# Tuning an antibody against a Paenibacillus DUF7674 protein

The target is a DUF7674 domain-containing protein from Paenibacillus, possibly just one domain of it.

Target sequence: MTHLQEEWEHLMLARLEDRFPVFDHVYELDDDLVYVRYGGFGSFVQAVIHLATHGSEIEDSLHIQIIKSAYTDRRRLEQELRRIFQFVEELFQDSDERTRDILNCCIFEALMGSKTAEKVLFQYVSAEIAAYYKSIHW

The binder is an antibody Fv, with each chain numbered sequentially.

Starting design: VH: EVQLVESGGGLVQPGGSLRLSCAASGFEVLFYRMHWVRQAPGKGLEWVAAINSLKGETYYADSVKGRFTISADTSKNTAYLQMNSLRAEDTAVYYCSRLGSRRGLDVWGQGTLVTVSS VL: DIQMTQSPSSLSASVGDRVTITCRASQDIRNRLAWYQQKPGKAPKLLIYSRYYLESGVPSRFSGSRSGTDFTLTISSLQPEDFATYYCQQYLSYPFTFGQGTKVEIK

Here is the predicted structure of the unmutated complex.
Amino acid sequence: MTHLQEEWEHLMLARLEDRFPVFDHVYELDDDLVYVRYGGFGSFVQAVIHLATHGSEIEDSLHIQIIKSAYTDRRRLEQELRRIFQFVEELFQDSDERTRDILNCCIFEALMGSKTAEKVLFQYVSAEIAAYYKSIHW
Amino acid sequence: EVQLVESGGGLVQPGGSLRLSCAASGFEVLFYRMHWVRQAPGKGLEWVAAINSLKGETYYADSVKGRFTISADTSKNTAYLQMNSLRAEDTAVYYCSRLGSRRGLDVWGQGTLVTVSS
Amino acid sequence: DIQMTQSPSSLSASVGDRVTITCRASQDIRNRLAWYQQKPGKAPKLLIYSRYYLESGVPSRFSGSRSGTDFTLTISSLQPEDFATYYCQQYLSYPFTFGQGTKVEIK
Repeated sequence: MTHLQEEWEHLMLARLEDRFPVFDHVYELDDDLVYVRYGGFGSFVQAVIHLATHGSEIEDSLHIQIIKSAYTDRRRLEQELRRIFQFVEELFQDSDERTRDILNCCIFEALMGSKTAEKVLFQYVSAEIAAYYKSIHW
Repeated sequence: EVQLVESGGGLVQPGGSLRLSCAASGFEVLFYRMHWVRQAPGKGLEWVAAINSLKGETYYADSVKGRFTISADTSKNTAYLQMNSLRAEDTAVYYCSRLGSRRGLDVWGQGTLVTVSS
Repeated sequence: DIQMTQSPSSLSASVGDRVTITCRASQDIRNRLAWYQQKPGKAPKLLIYSRYYLESGVPSRFSGSRSGTDFTLTISSLQPEDFATYYCQQYLSYPFTFGQGTKVEIK
């Protein structure tokens, strides 16, 4: 339990590490708790989607201000969305049920309740992932 | 390939100034905290300065505050260390390094020697 | 400021020996402790981060551990390429601080 669980946690953290540098800087979390880190990533995904769909008129938290400064042009935003949903695809293809739980509770749940965010999700993910999302959130 | 290359070291008199450069490739300095670490001849490692360009934050060791300024030019993908009012004890090899997300200083340059001598 | 007290400052060992280096933080640094290896004339190289995770390409004979504010680097069977100086470093809070180093020499 201890070493096998710790190895899974390390691999999950490593999977995210340095893959999204803006996320790493905006959400500088001081602990190595997998659910805390991926919860923060879900918030980051939500913020990138919001910026991509509402532009610069959204209300500026400190996190949003930092994200705006990193994504000053539309191509960077679209590239980041592609990277985000490629990562979602990778998590979905992992057969480990703990990894699937992270995807559900930390990423999909951050998008739940926003029709705009769900439209973007469905635009970027496979039909299989869209069907899965609907089976657990609708 | 991720690389850091320092330049700008040399011989300088006490009270003089020098600017070190750290050219990065394989990643963007905008998105990483960049660090300077120095090592005096025969001595250990001493952390000097850091910059977070995305947040606009800089940090300095007490031994260099008010004399050294770290900066970055994100369009040139380069970090800098402006060293003023140099002293003999500033003589060292100066390394540029990158702070990984939850990893320590994961990428290092090969260093540039600064010698402060009359 | 967080002081890192590293011991021993030097040691002599033979190939195949088990080597242990310790590092104590003056206050809680959580898991934000890294170990570096430096060979003469070279830049330091990250070995271990977050107290015991191996950087990519580092041999499994290297391991790290933590007990409170005490951290340990262990080389289970010393190899010829392991004769170097080793540094610990806290990276929780600025200013970041290094231990004074441990030189591992051939007996």

The target's site is largely acidic, taking in helical residues such as E6, H10, E17, D18, P21, H25 and R76, plus the loop from E28 to D32. All structures and binding effects here are computer predictions, not laboratory measurements. Each round mutates the reference, meaning the best design so far.

## Round 1

Problem: How does the heavy-chain Y32→L variant bind compared with the reference?

Solution: It is predicted to bind more weakly. This CDR-H1 tyrosine rests against target P21, and with leucine no reliable binding pose emerges. A flat aromatic ring may suit the proline better than a branched side chain.

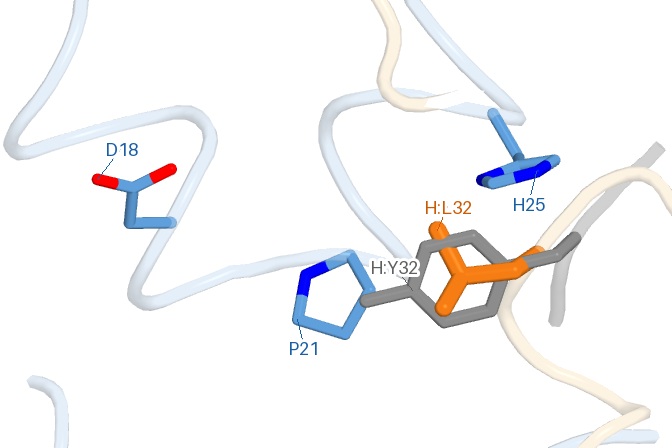
Heavy-chain Y32→L near target D18, P21 and H25, with the old side chain gray, the new one orange and target residues blue. Each close-up shows one of several predicted models, with close polar atoms joined by dashes; only those that persist from model to model count as bonds in the text.

## Round 2

Problem: If heavy-chain L54→F is made, is the result a stronger or weaker binder?

Solution: Weaker, by prediction. In CDR-H2, leucine nestles among target V22, H25, I66 and A70. The phenylalanine variant cannot be placed with confidence, perhaps because its ring is too bulky for this mostly nonpolar patch.

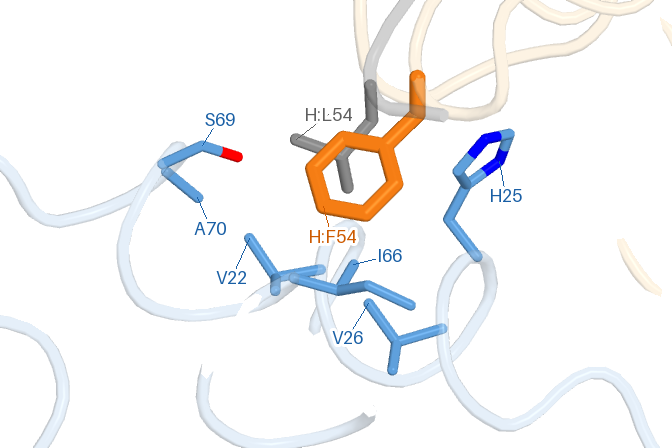
Heavy-chain L54→F among target V22, H25, I66 and A70.

## Round 3

Problem: Is there any binding benefit from heavy-chain Y32→D with light-chain R32→N?

Solution: None; the pair is a predicted liability. It removes the ring against target P21 and the CDR-L1 arginine that hydrogen-bonds to target L29's backbone. The pose becomes uncertain, and either mutation could be responsible.

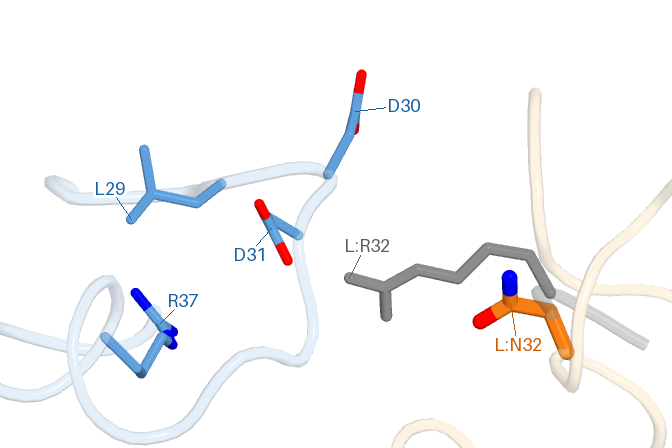
Light-chain R32→N beside target L29, D30 and R37.

## Round 4

Problem: How does the heavy-chain E28→D variant compare with the reference?

Solution: It is expected to bind more weakly. The CDR-H1 glutamate forms a salt bridge with target R76. Aspartate keeps the charge but is one carbon shorter, so reach may matter, though no dependable pose confirms this.

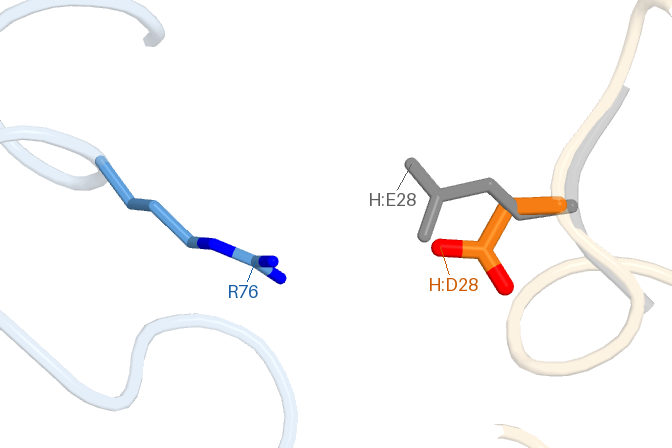
Heavy-chain E28→D near target R76.

## Round 5

Problem: Would heavy-chain D106→N with light-chain R32→K make a stronger or weaker binder?

Solution: Neither; predicted binding is comparable. In CDR-H3, asparagine removes a negative charge near target D18 and only grazes that residue. Lysine loses arginine's hydrogen bond to target L29 and its unfavorable closeness to target R37, keeping no stable contact. Gains and losses may cancel.

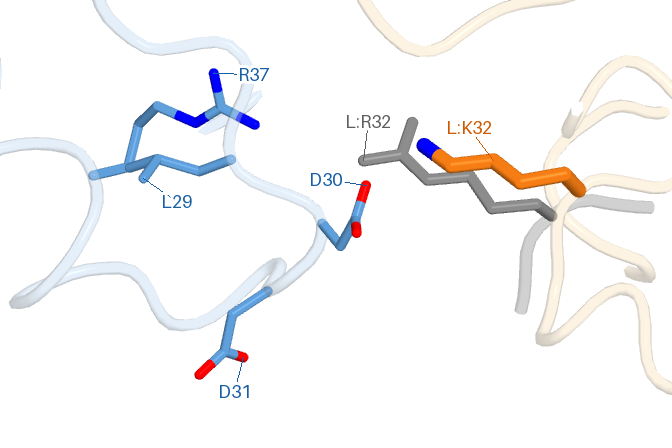
Light-chain R32→K beside target L29, D30 and R37.

## Round 6

Problem: Any binding benefit from light-chain R32→V?

Solution: None; it is a computed liability. Valine cannot supply arginine's hydrogen bond to target L29, and no trustworthy pose results. Since the lysine variant holds up without that bond, length or positive charge near the acidic loop may matter more.

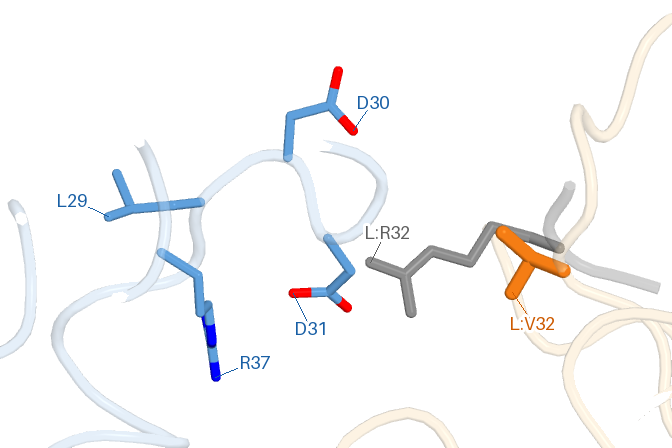
Light-chain R32→V beside target L29, D30 and D31.

## Round 7

Problem: How does the light-chain Y53→F variant bind relative to the reference?

Solution: It is predicted to bind about as well. Either ring at this CDR-L2 position leans on target H10, so the hydroxyl seems dispensable. Heavy-chain R102 loses contact with target L13, and light-chain Y49 with target H10, at no evident cost.

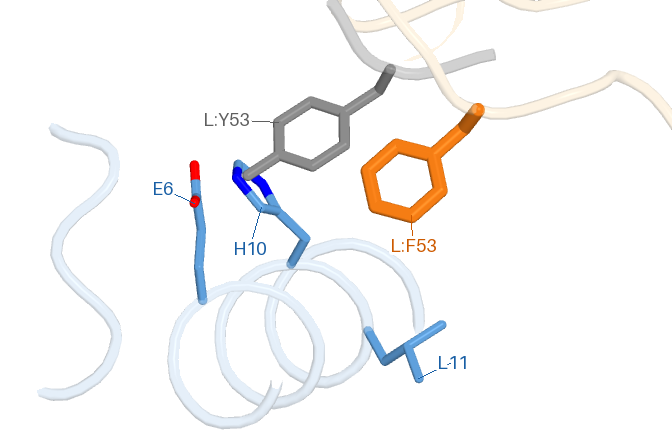
Light-chain Y53→F near target E6 and H10.

## Round 8

Problem: If light-chain Y52→G is made, is binding stronger or weaker?

Solution: Neither, in the prediction. Glycine gives up this CDR-L2 tyrosine's hydrogen bond to target E6, while heavy-chain S101 gains one to target R37. The lost bond may be minor, or the new one may compensate.

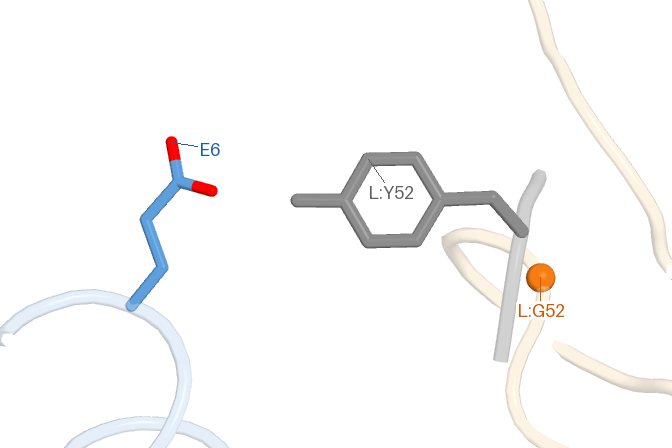
Light-chain Y52→G near target E6.

## Round 9

Problem: Does heavy-chain G100→L bring any binding benefit?

Solution: Yes, a predicted benefit. Glycine in CDR-H3 merely brushes target D18, whereas leucine lies against target E17. Heavy-chain S101 also trades its packing against target D24 for a backbone hydrogen bond. Leucine may fill space or steady the loop. This variant becomes the reference.

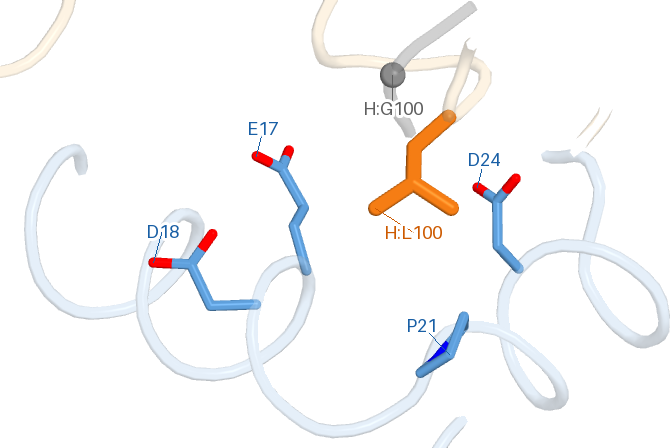
Heavy-chain G100→L near target E17, D18 and D24.

## Round 10

Problem: How does the variant with light-chain R32→S and Y49→L compare with the reference?

Solution: It is modelled to bind more weakly, with no convincing pose. The arginine now makes a salt bridge with target D32 besides its bond to target L29, and the framework tyrosine touches target H10. Losing either side chain could explain the decline.

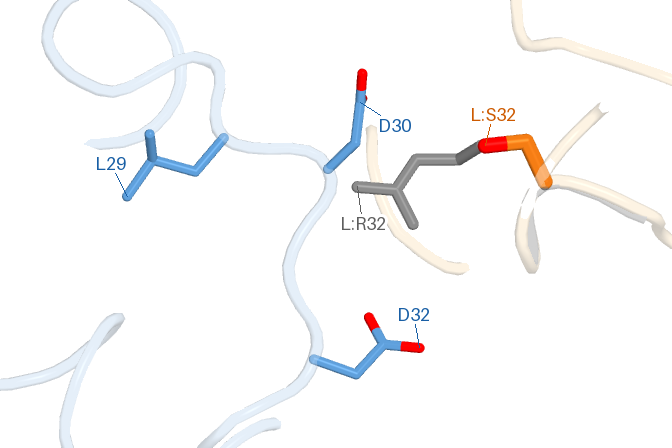
Light-chain R32→S, overlaid on the earlier design's pose, beside target L29, D30 and D32.

## Round 11

Problem: Would heavy-chain N52→S give a stronger or weaker binder?

Solution: Much stronger, by prediction. Both residues hydrogen-bond from CDR-H2 to target H25, and heavy-chain L100 loses its contact with target E17, so the contacts do not explain the gain. The smaller serine may simply fit better beside the histidine. The mutation joins the reference.

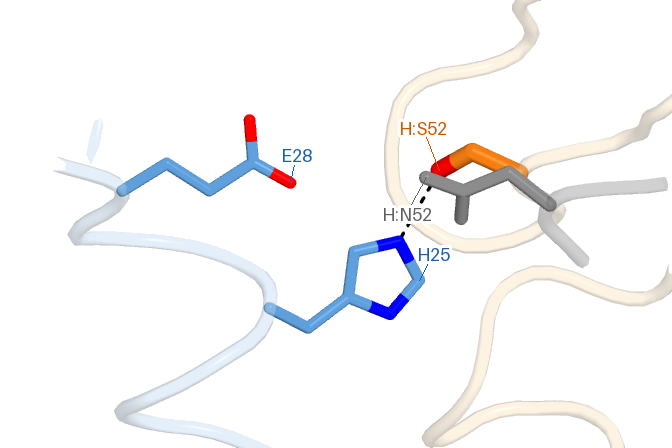
Heavy-chain N52→S near target H25 and E28.

## Round 12

Problem: Any binding benefit from heavy-chain K55→W?

Solution: No predicted benefit, no harm. The CDR-H2 lysine touches target I66. Tryptophan spreads across target V26, L62, H63 and I66 and hydrogen-bonds to target H25's backbone, while heavy-chain L54 loses contact with target S69. The broader contact may only offset the lost positive charge.

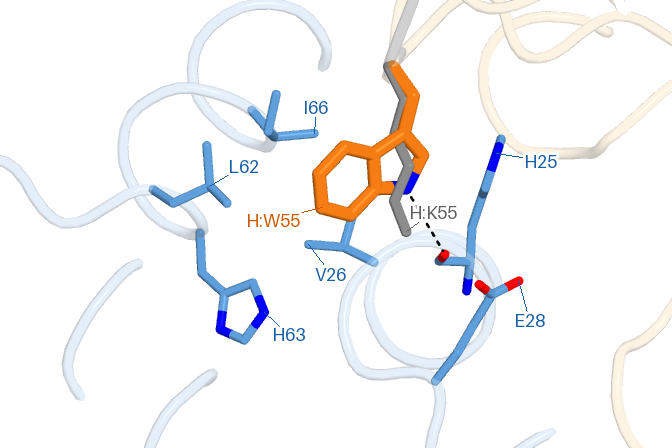
Heavy-chain K55→W among target H25, V26, L62, H63 and I66.

## Round 13

Problem: How does the heavy-chain F31→E variant bind compared with the reference?

Solution: It is expected to bind much as the reference does. Glutamate keeps this CDR-H1 position's contacts with target P21 and V22 and its backbone hydrogen bond to target H25. It adds a salt bridge to target R76, while heavy-chain L30 takes over contact with target A70. The exchange appears even, and the reference keeps phenylalanine.

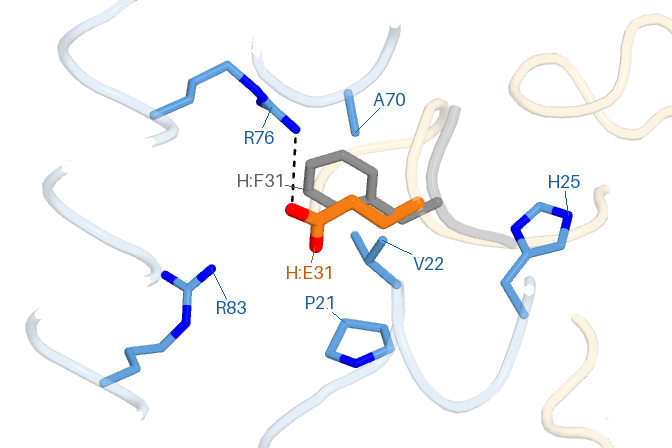
Heavy-chain F31→E near target P21, V22, H25 and R76.

## Round 14

Problem: If light-chain Y52→N and Y53→H are made together, is the binder stronger or weaker?

Solution: Neither; computed binding is similar. Asparagine all but loses tyrosine's hold on target E6. Histidine stays against target H10 and adds a hydrogen bond to it. The effects may balance, or both may be small.

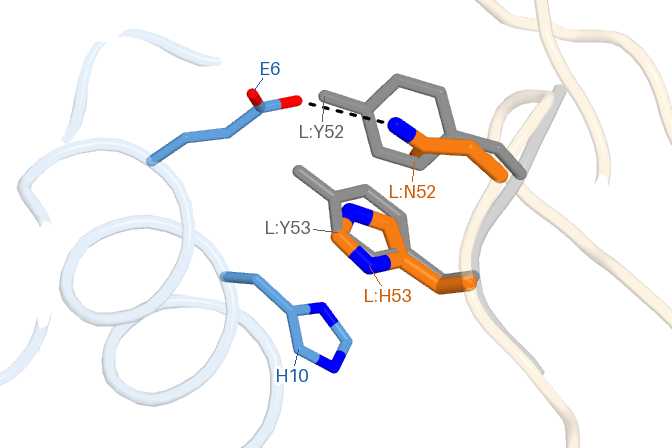
Light-chain Y52→N and Y53→H near target E6 and H10.

## Round 15

Problem: Is there any binding benefit from heavy-chain F31→E with R33→K?

Solution: Yes, a predicted benefit. Glutamate again pairs with target R76, and lysine, also in CDR-H1, keeps arginine's contact with target H25 and salt bridge to target E28. Heavy-chain S52 gains packing against target H25, and heavy-chain L54 trades target S69 for V26.

Because F31→E alone is neutral, lysine appears to make the difference, by itself or in partnership, perhaps by letting neighbors settle closer. Both mutations are carried forward.

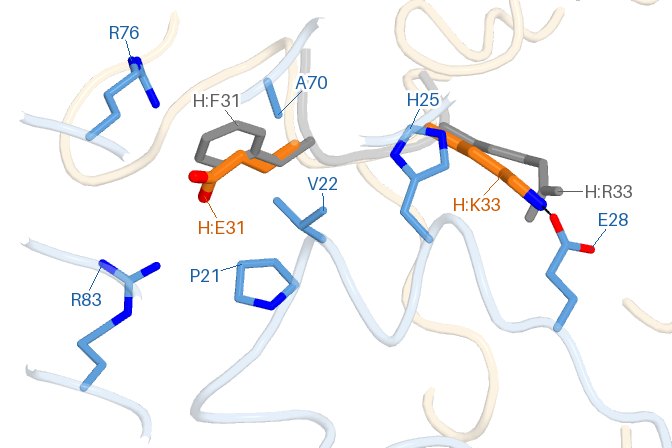
Heavy-chain F31→E and R33→K near target P21, H25, E28 and R76.

## Round 16

Problem: How does the heavy-chain R102→L variant compare with the reference?

Solution: It is predicted to bind more tightly. The CDR-H3 arginine hydrogen-bonds to target H10, touches target L13 and E17, and pairs with target D32. Leucine instead sits among target L13, A14 and L29, its backbone hydrogen-bonding to target E17.

Heavy-chain R103 gains a salt bridge to target E17, and light-chain N31 a hydrogen bond to target D32. Leucine probably suits the nonpolar patch while other residues satisfy the acids. This variant becomes the reference.

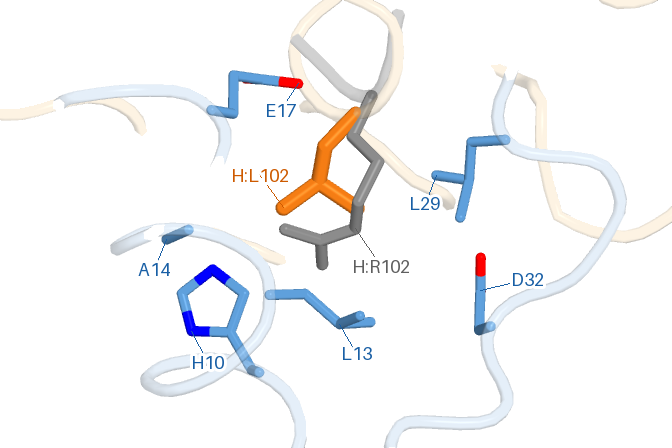
Heavy-chain R102→L among target L13, A14, E17 and L29.

## Round 17

Problem: Would light-chain Y52→H make a stronger or weaker binder?

Solution: Neither; predicted binding is comparable. Tyrosine touches and hydrogen-bonds to target E6, which histidine scarcely reaches. Together with the glycine and asparagine variants, this suggests the contact contributes little.

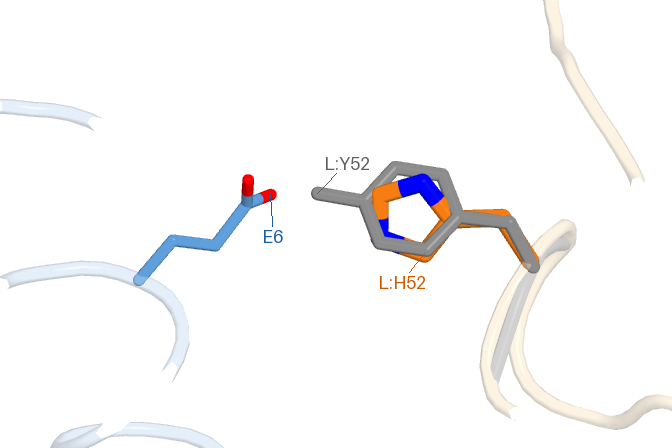
Light-chain Y52→H near target E6.

## What this target wants

The best design comes from round 16 and carries heavy-chain F31→E, R33→K, N52→S, G100→L and R102→L. It is predicted to bind far better than the start, with a confidently modelled interface.

Final design: VH: EVQLVESGGGLVQPGGSLRLSCAASGFEVLEYKMHWVRQAPGKGLEWVAAISSLKGETYYADSVKGRFTISADTSKNTAYLQMNSLRAEDTAVYYCSRLLSLRGLDVWGQGTLVTVSS VL: DIQMTQSPSSLSASVGDRVTITCRASQDIRNRLAWYQQKPGKAPKLLIYSRYYLESGVPSRFSGSRSGTDFTLTISSLQPEDFATYYCQQYLSYPFTFGQGTKVEIK

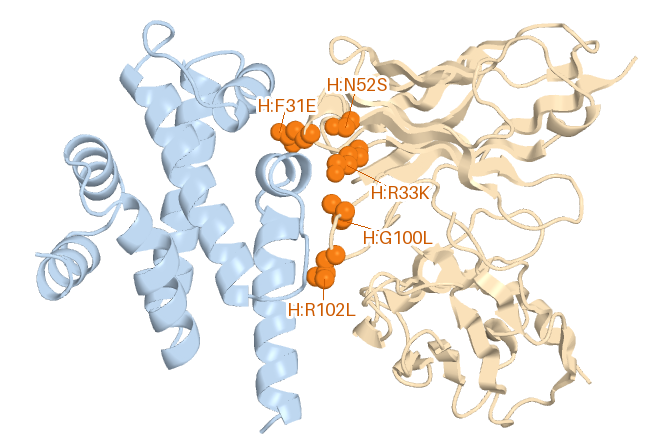
The final complex, target pale blue and binder pale orange, with side chains that differ from the start as orange spheres.

The predictions favor a close fit around target H25, with a small hydrogen-bonding serine at heavy-chain 52, leucine at 54, and lysine at 33 (tested only alongside heavy-chain E31) pairing with target E28. They also favor aromatic heavy-chain Y32 against target P21.

Although the site is acidic, the predictions prefer leucine at heavy-chain 100 and 102, the latter covering target L13, A14 and L29. Positive charge fits where it meets acids: heavy-chain R103 with target E17 and D18, and light-chain R32 with target D32. Light-chain 52 and 53 and heavy-chain 31 and 55 tolerate the replacements tried.

The predictions argue against enlarging heavy-chain L54, shortening heavy-chain E28, removing the ring of heavy-chain Y32, or putting a short, uncharged residue at light-chain 32.